# Reading side-chain changes in a minibinder against a protein E-like domain

The target is a surface-adhesin protein E-like domain-containing protein from Cyanobacteriota.

Target sequence: MKRLIKLTIFTALLSYAPGAIAQEWTEVTVNAVGDRFLVDQASIQPQANSVRYWEYRDFRQPNNAFVEEEIDEPVYGVMLYQSVDCTANVARLRQMVVHGRDRQELRRLNYGNNGSLAQPADGSSASAVLRYVCTQEENSTTNEPQG

Starting minibinder sequence: MTMRENIEVAKEVLKEMKDFAEEVHELGEGFDEEILEEIVAKFAKKIAKKLSKQQLYYVVGLLELDDSGPFSSVIYKVVSDVRKEK

The predicted pose of the binder on its target:
Amino acid sequence: MKRLIKLTIFTALLSYAPGAIAQEWTEVTVNAVGDRFLVDQASIQPQANSVRYWEYRDFRQPNNAFVEEEIDEPVYGVMLYQSVDCTANVARLRQMVVHGRDRQELRRLNYGNNGSLAQPADGSSASAVLRYVCTQEENSTTNEPQG
Amino acid sequence: MTMRENIEVAKEVLKEMKDFAEEVHELGEGFDEEILEEIVAKFAKKIAKKLSKQQLYYVVGLLELDDSGPFSSVIYKVVSDVRKEK
């Protein structure tokens, strides 16, 4: 029988680890111009006064305007590591990974505690993502029975 | 017009909209907020109608990245609505 499970699952598959808890991308919304906003559910991590998470913005067209750093290649998406204060509705951008075609990494910018603060505009997709992340933590920490 | 040129136009236009919104916010202290929002919306709409659909795409993206300043939600809605009409 070809049941070589122990060899192929975790050790034989190079850098690929199926079932790893690295990413669980959920599309939260699509903005007014067709860009997709996703959240990595597995990355949502509560802290004392904030929630940290990975977000992905998948652009419908190349959009280099979204990245202030000059990049010659067309930018097709950005992966954002953010911390959000759910009481103040303010997010701090802590890291940005800039992707080109086929999710080729073009830049990786680590801002840490010096990252920009933003309070997403009402009605924007950024505000919908913030609201989504903040309600996910409420549901997982205080309202587990509602499922 | 190149992508870079369109992005620069979008940045300049967004700055003009934000500067106007800031002025309305400062000069309109004590006024009915709905009136101030309508003033900002009319200004933003007049300017947005002069932009191409592609330039408006970049304005929305810039607002998704940095929406600081008063009346940013008003600007976002106006720009988005104008783009849909083109």

Every structure here, and every gain, loss or neutral effect, is computed rather than measured.

## 1. Y57V

Binder Tyr57, in helix 3, lies against target Val33, Asp35, Gln61 and Asn63, hydrogen-bonding to Asp35 and the Gln61 backbone. Does Y57V leave the target bound more firmly than the parent sequence (the best design so far) does?

Result: No, far less firmly, by prediction. No reliable binding arrangement emerges. Valine probably falls short of the surface the ring covers, and it has no hydroxyl for hydrogen bonding.

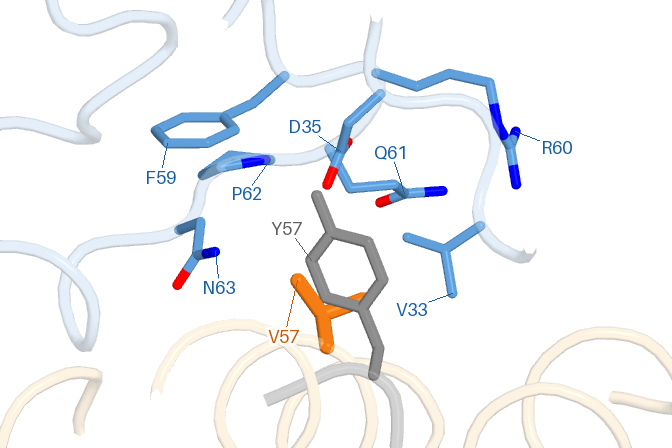
Y57V, with the old side chain gray, the new one orange and target residues blue, including Val33, Asp35, Gln61 and Asn63. Each close-up shows one of several predicted models, with close polar atoms joined by dashes; the text goes by what most predictions agree on, which may be fewer bonds.

## 2. E64L

Binder Glu64, in helix 3, rests on target Phe37. Its side chain hydrogen-bonds to the backbone of target Ser125 and Ala126, and its own backbone to target Arg57. Does E64L weaken or strengthen the association?

Result: It greatly weakens the predicted association, leaving the binder's placement uncertain. Target Ser125 and Ala126 begin a helix, where exposed backbone NH groups typically welcome a carboxylate. Leucine likely leaves them unsatisfied.

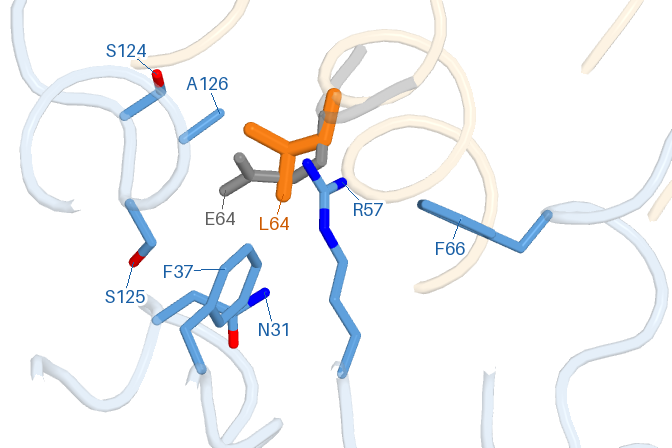
E64L overlaid on the parent's pose, near target Phe37, Arg57, Ser125 and Ala126.

## 3. N6A

Binder Asn6, in helix 1, makes no consistent contact with the target. Is the N6A variant a stronger binder than the parent sequence?

Result: No, it is predicted to be much weaker, with no dependable model of the complex. The contacts do not explain this; Asn6 may support the binder's own fold.

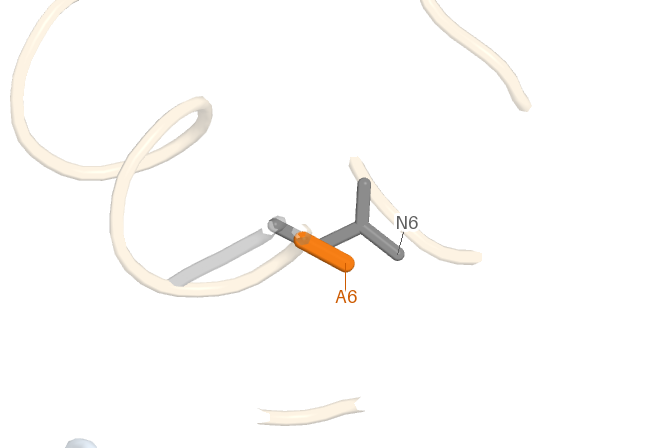
N6A, with no target residue near enough to draw.

## 4. E64V

This change puts valine where binder Glu64 meets target Phe37 and bonds to the Ser125 and Ala126 backbone. Is the interaction likely to be reinforced by E64V?

Result: No, it is expected to be severely undermined. As with leucine, no clear binding mode appears, suggesting that hydrophobic contact cannot replace the carboxylate's hydrogen bonds.

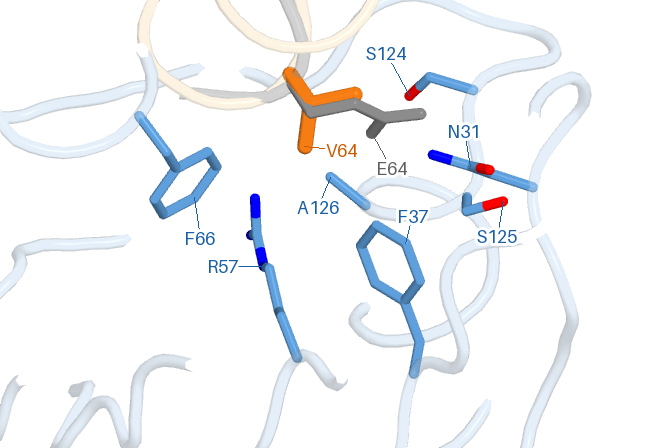
E64V superimposed on the parent's pose, beside target Phe37, Ser125 and Ala126.

## 5. I7V

From helix 1, binder Ile7 leans on target loop residues Asn64 and Ala65. Does I7V give a firmer hold on the target?

Result: No, the computed hold is less firm, and the variant cannot be placed with confidence. Valine is only one carbon smaller, so isoleucine's full reach may matter at this loop.

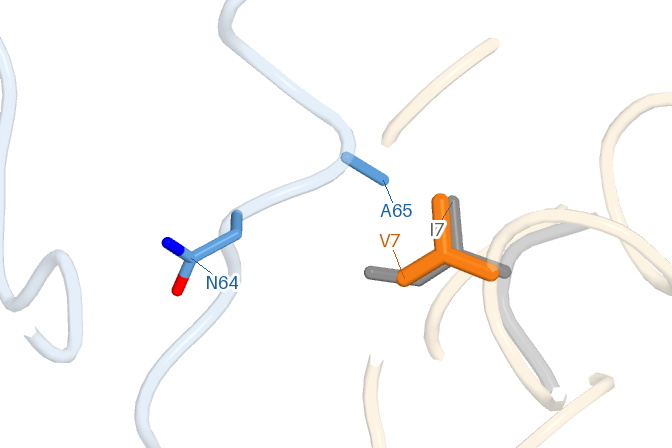
I7V beside target Asn64 and Ala65.

## 6. Y57I

Isoleucine replaces binder Tyr57, which spans target Val33, Asp35, Gln61 and Asn63. Does Y57I weaken or strengthen the association?

Result: It weakens the modelled association, a plain loss where valine's is a large one. The bound geometry is again unresolved. Isoleucine offers a little more bulk, but both probably suffer from lacking the ring and hydroxyl.

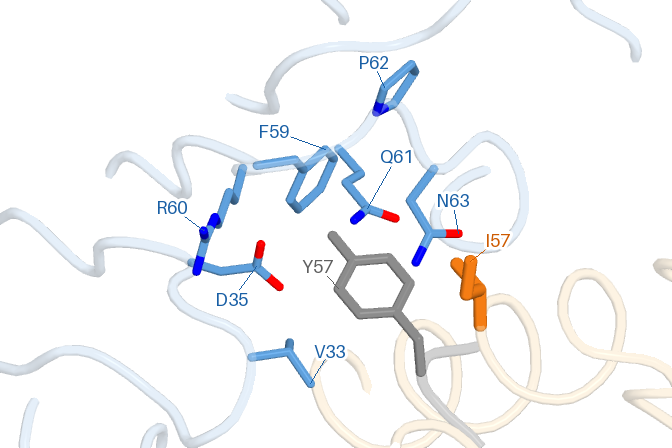
Y57I among target Val33, Asp35, Gln61 and Asn63.

## 7. Q54H

Binder Gln54, in helix 3, hydrogen-bonds to target Gln61. Is the Q54H variant a stronger binder than the parent sequence?

Result: No, it is computed to be far weaker, and no convincing complex forms. Histidine can also hydrogen-bond, but its rigid ring may not put a donor or acceptor where flexible glutamine does.

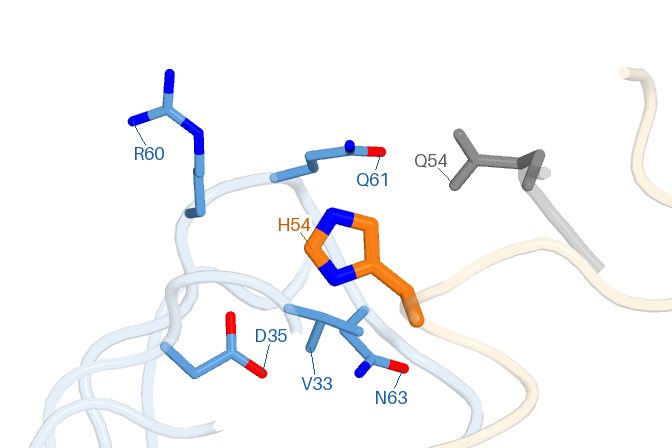
Q54H overlaid on the parent's pose, near target Arg60, Gln61 and Asn63.

## 8. Y58K

Binder Tyr58, in helix 3, sits against target Asn63 and Ala65. Is Y58K likely to reinforce the interaction?

Result: No, the predicted interaction is badly undermined, with no well-defined placement. A slender, charged lysine is probably a poor substitute for a broad ring lying along this loop.

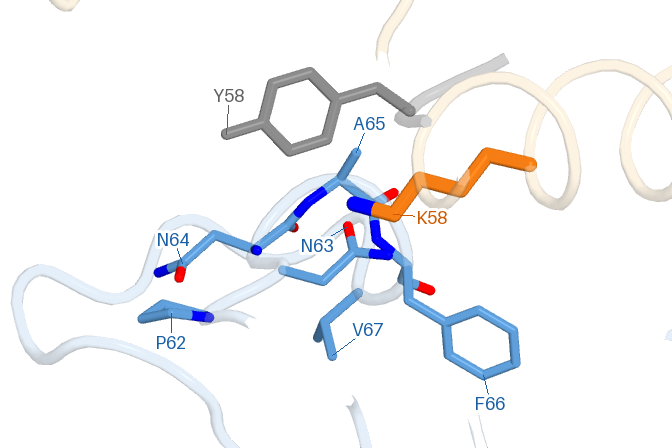
Y58K laid onto the parent's pose, alongside target Asn63, Asn64 and Ala65.

## 9. S73D

Binder Ser73, in helix 4, only grazes target Ala121 and Asp122. Does S73D leave the target bound more firmly?

Result: No, much less firmly in the prediction, which settles on no trustworthy arrangement. A plausible cause is repulsion between the new carboxylate and target Asp122.

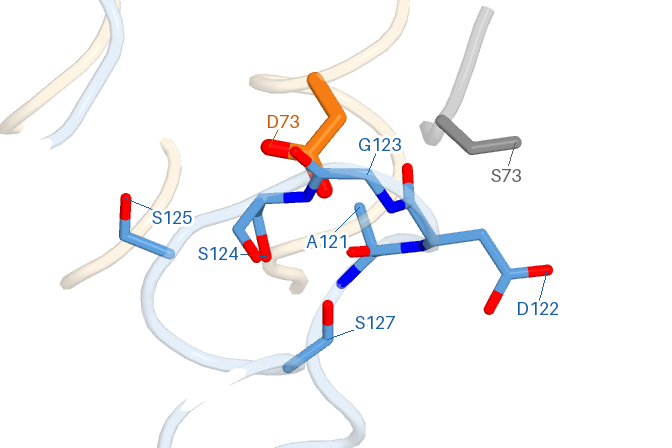
S73D superimposed on the parent's pose, near target Ala121, Asp122 and Gly123.

## 10. L62F

Binder Leu62, in helix 3, makes hydrophobic contact with target Ala65. Does L62F weaken or strengthen the association?

Result: It sharply weakens the computed association, and the binding mode becomes uncertain. Phenylalanine is also hydrophobic, so the trouble is probably shape: its large, flat ring may not fit leucine's space.

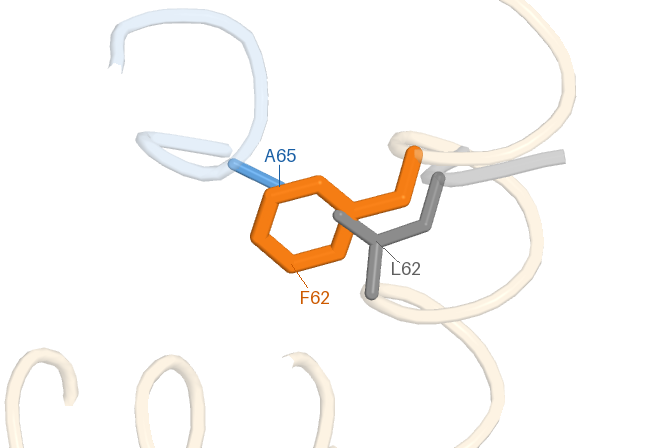
L62F next to target Ala65.

## 11. L62G

Glycine removes the side chain with which binder Leu62 touches target Ala65. Is the L62G variant a stronger binder than the parent sequence?

Result: No, it is predicted to be far weaker and has no reliable placement. Glycine likely leaves a gap and loosens the helix. Together with L62F, this suggests a narrow tolerance for size.

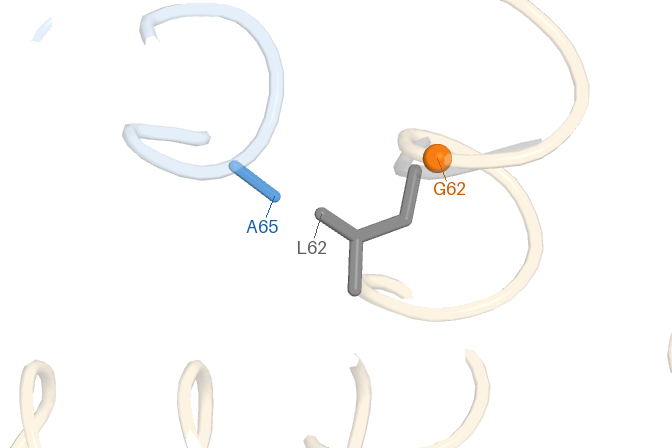
L62G next to target Ala65.

## 12. Y57E

Glutamate takes the place of binder Tyr57, the hydrogen-bond partner of target Asp35 and the Gln61 backbone. Is the interaction likely to be reinforced by Y57E?

Result: No, it is expected to be heavily undermined, and no credible complex emerges. Like valine and isoleucine, glutamate lacks the ring and hydroxyl, and it may also repel target Asp35.

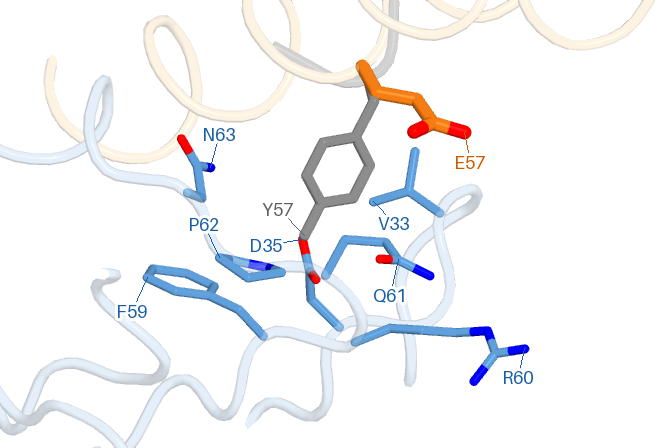
Y57E among target Val33, Asp35, Gln61 and Asn63.

## 13. Y76F

Binder Tyr76, in helix 4, rests against target Ser124. Does removing its hydroxyl through Y76F give a firmer hold?

Result: No, the predicted hold is about as firm. Phe76 still meets target Ser124, and binder Met3 gains contact with target Pro62. The ring appears sufficient here. The starting design remains the parent sequence.

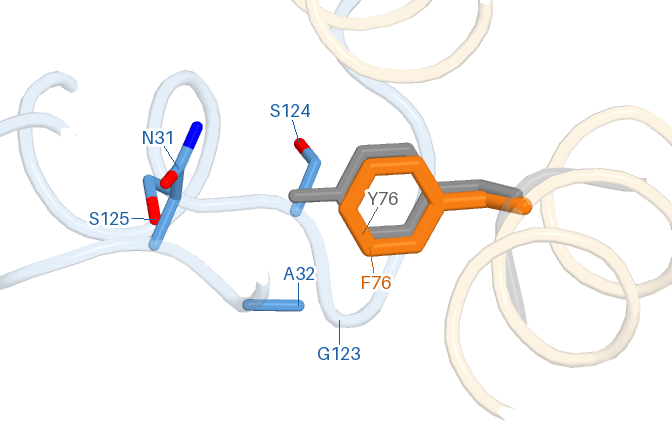
Y76F near target Gly123, Ser124 and Ser125.

## 14. L65F

Binder Leu65, in helix 3, touches target Phe66. Does L65F weaken or strengthen the association?

Result: It greatly strengthens the predicted association. Phe65 keeps the contact with target Phe66 and also reaches Leu80 on a target strand, while binder Asp67 loses its packing against target Pro120 and Ala121. The larger ring probably fills a hydrophobic patch that leucine only partly covers. The same substitution is harmful at binder position 62, which shows how much the surroundings matter. L65F is carried forward into the parent sequence.

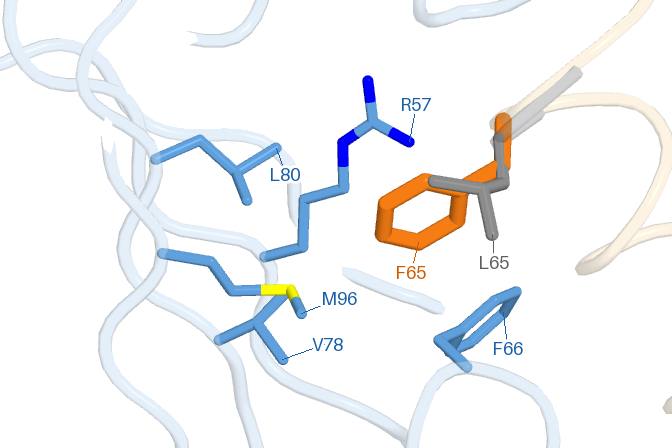
L65F with target Arg57, Phe66, Val78, Leu80 and Met96.

## 15. Y58E

In the parent sequence carrying L65F, binder Tyr58 lies against target Asn63. Is the Y58E variant a stronger binder than this parent?

Result: No, it is modelled as much weaker, without a dependable bound structure. Lysine and glutamate both fare badly here, so losing the ring likely matters more than the sign of the charge.

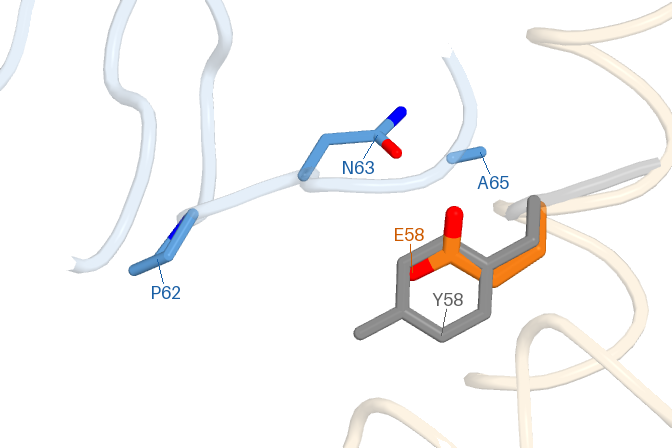
Y58E overlaid on the parent's pose, beside target Pro62, Asn63 and Ala65.

## 16. S72V

Binder Ser72, in helix 4, just brushes target Ala121. Is S72V likely to reinforce the interaction?

Result: No, the predicted interaction stays much as it is. Val72 settles against target Ala121, binder Asp67 regains contact with target Pro120, and binder Ser73 hydrogen-bonds to the backbone of target Asp122. These added contacts bring no clear benefit, and the change is not kept.

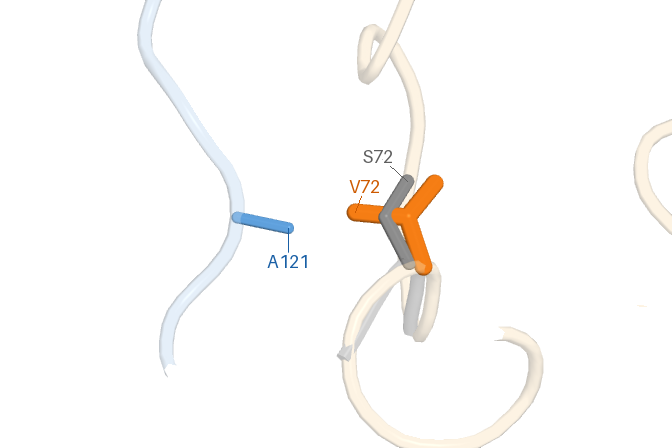
S72V beside target Ala121.

## 17. G61I

Binder Gly61, in helix 3, has no persistent contact with the target. Does G61I leave the target bound more firmly?

Result: No, far less firmly by computation, and the binder's position is unresolved. Gly61 lies between binder Tyr57 and Phe65 on the same helical face, so a bulky side chain there may prevent a close approach.

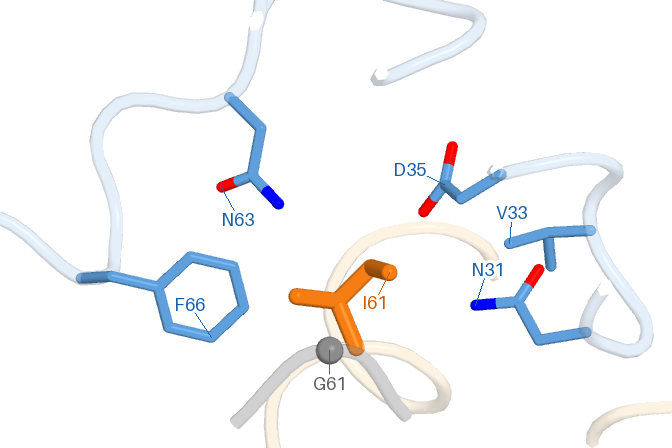
G61I near target Asn31, Val33, Asp35, Asn63 and Phe66.

## 18. S73Y

In the current parent sequence, binder Ser73 sits against target Asp122. Does S73Y weaken or strengthen the association?

Result: It weakens the predicted association. Tyr73 finds no lasting target contact. Binder Arg83 also shifts from target Val33 to Ala32, touching it and hydrogen-bonding to its backbone. Since aspartate fares poorly too, position 73 seems to suit a small, uncharged residue. Ser73 stays.

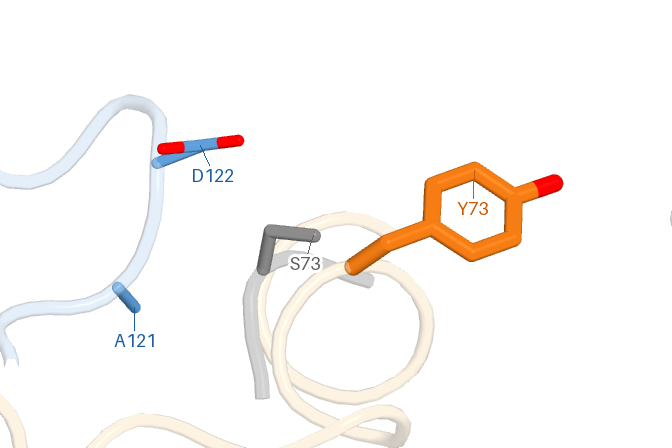
S73Y near target Ala121 and Asp122.

## 19. R83Y

Binder Arg83, in helix 4, leans on target Val33. Is the R83Y variant a stronger binder than the parent sequence?

Result: Yes, it is predicted to be stronger. Tyr83 keeps the Val33 contact and adds a hydrogen bond to target Arg60, while binder Met3 gains contact with target Asn63. Tyrosine probably helps by covering the valine while offering Arg60 a hydroxyl in place of a like charge. R83Y is carried forward.

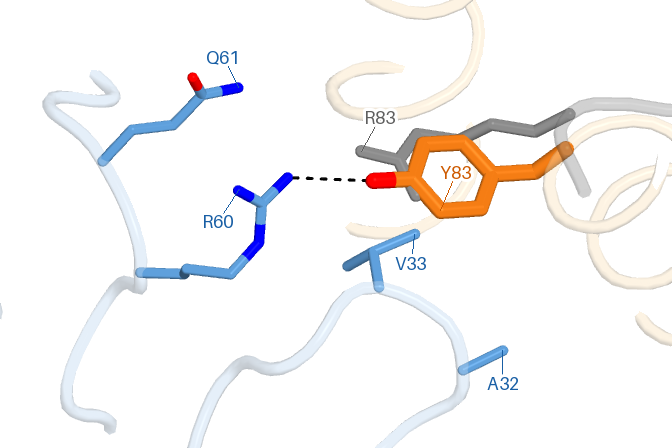
R83Y with target Ala32, Val33, Arg60 and Gln61.

## What this target wants from a binder

The best design of the series is L65F/R83Y, predicted to bind far better than the start and with a confidently modelled interface.

Final sequence: MTMRENIEVAKEVLKEMKDFAEEVHELGEGFDEEILEEIVAKFAKKIAKKLSKQQLYYVVGLLEFDDSGPFSSVIYKVVSDVYKEK

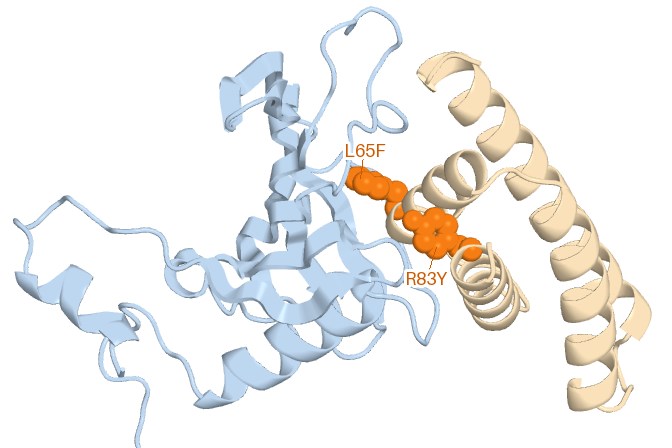
The whole final complex, with the target pale blue, the binder pale orange and the L65F/R83Y side chains as orange spheres.

The predictions favor an interface carried by binder helix 3. Its polar anchors are Tyr57, bonded to target Asp35 and the backbone of Arg60 and Gln61; Glu64, bonded to target Asn31 and the backbone of Ser125 and Ala126; and Gln54, paired with target Gln61. For packing, they favor phenylalanine at binder position 65, which in the final complex meets target Arg57, Phe66, Val78 and Leu80. The target loop from Asn63 to Phe66 is best served, among the residues tried, by binder Tyr58, Leu62 and, from helix 1, Ile7.

On binder helix 4, the predictions favor tyrosine at 83, facing target Val33 and Arg60, and a small, neutral serine at 73, beside target Asp122. Position 76 accepts either tyrosine or phenylalanine, and position 72 either serine or valine.

The predictions argue against aliphatic replacements for binder Tyr57 or Glu64, charged residues at 58, and acids at 57 or 73, near the target's aspartates. They also disfavor histidine at 54, bulk at 61, a much larger or smaller residue at 62, and shortening Ile7 or Asn6, even though Asn6 has no regular contact with the target.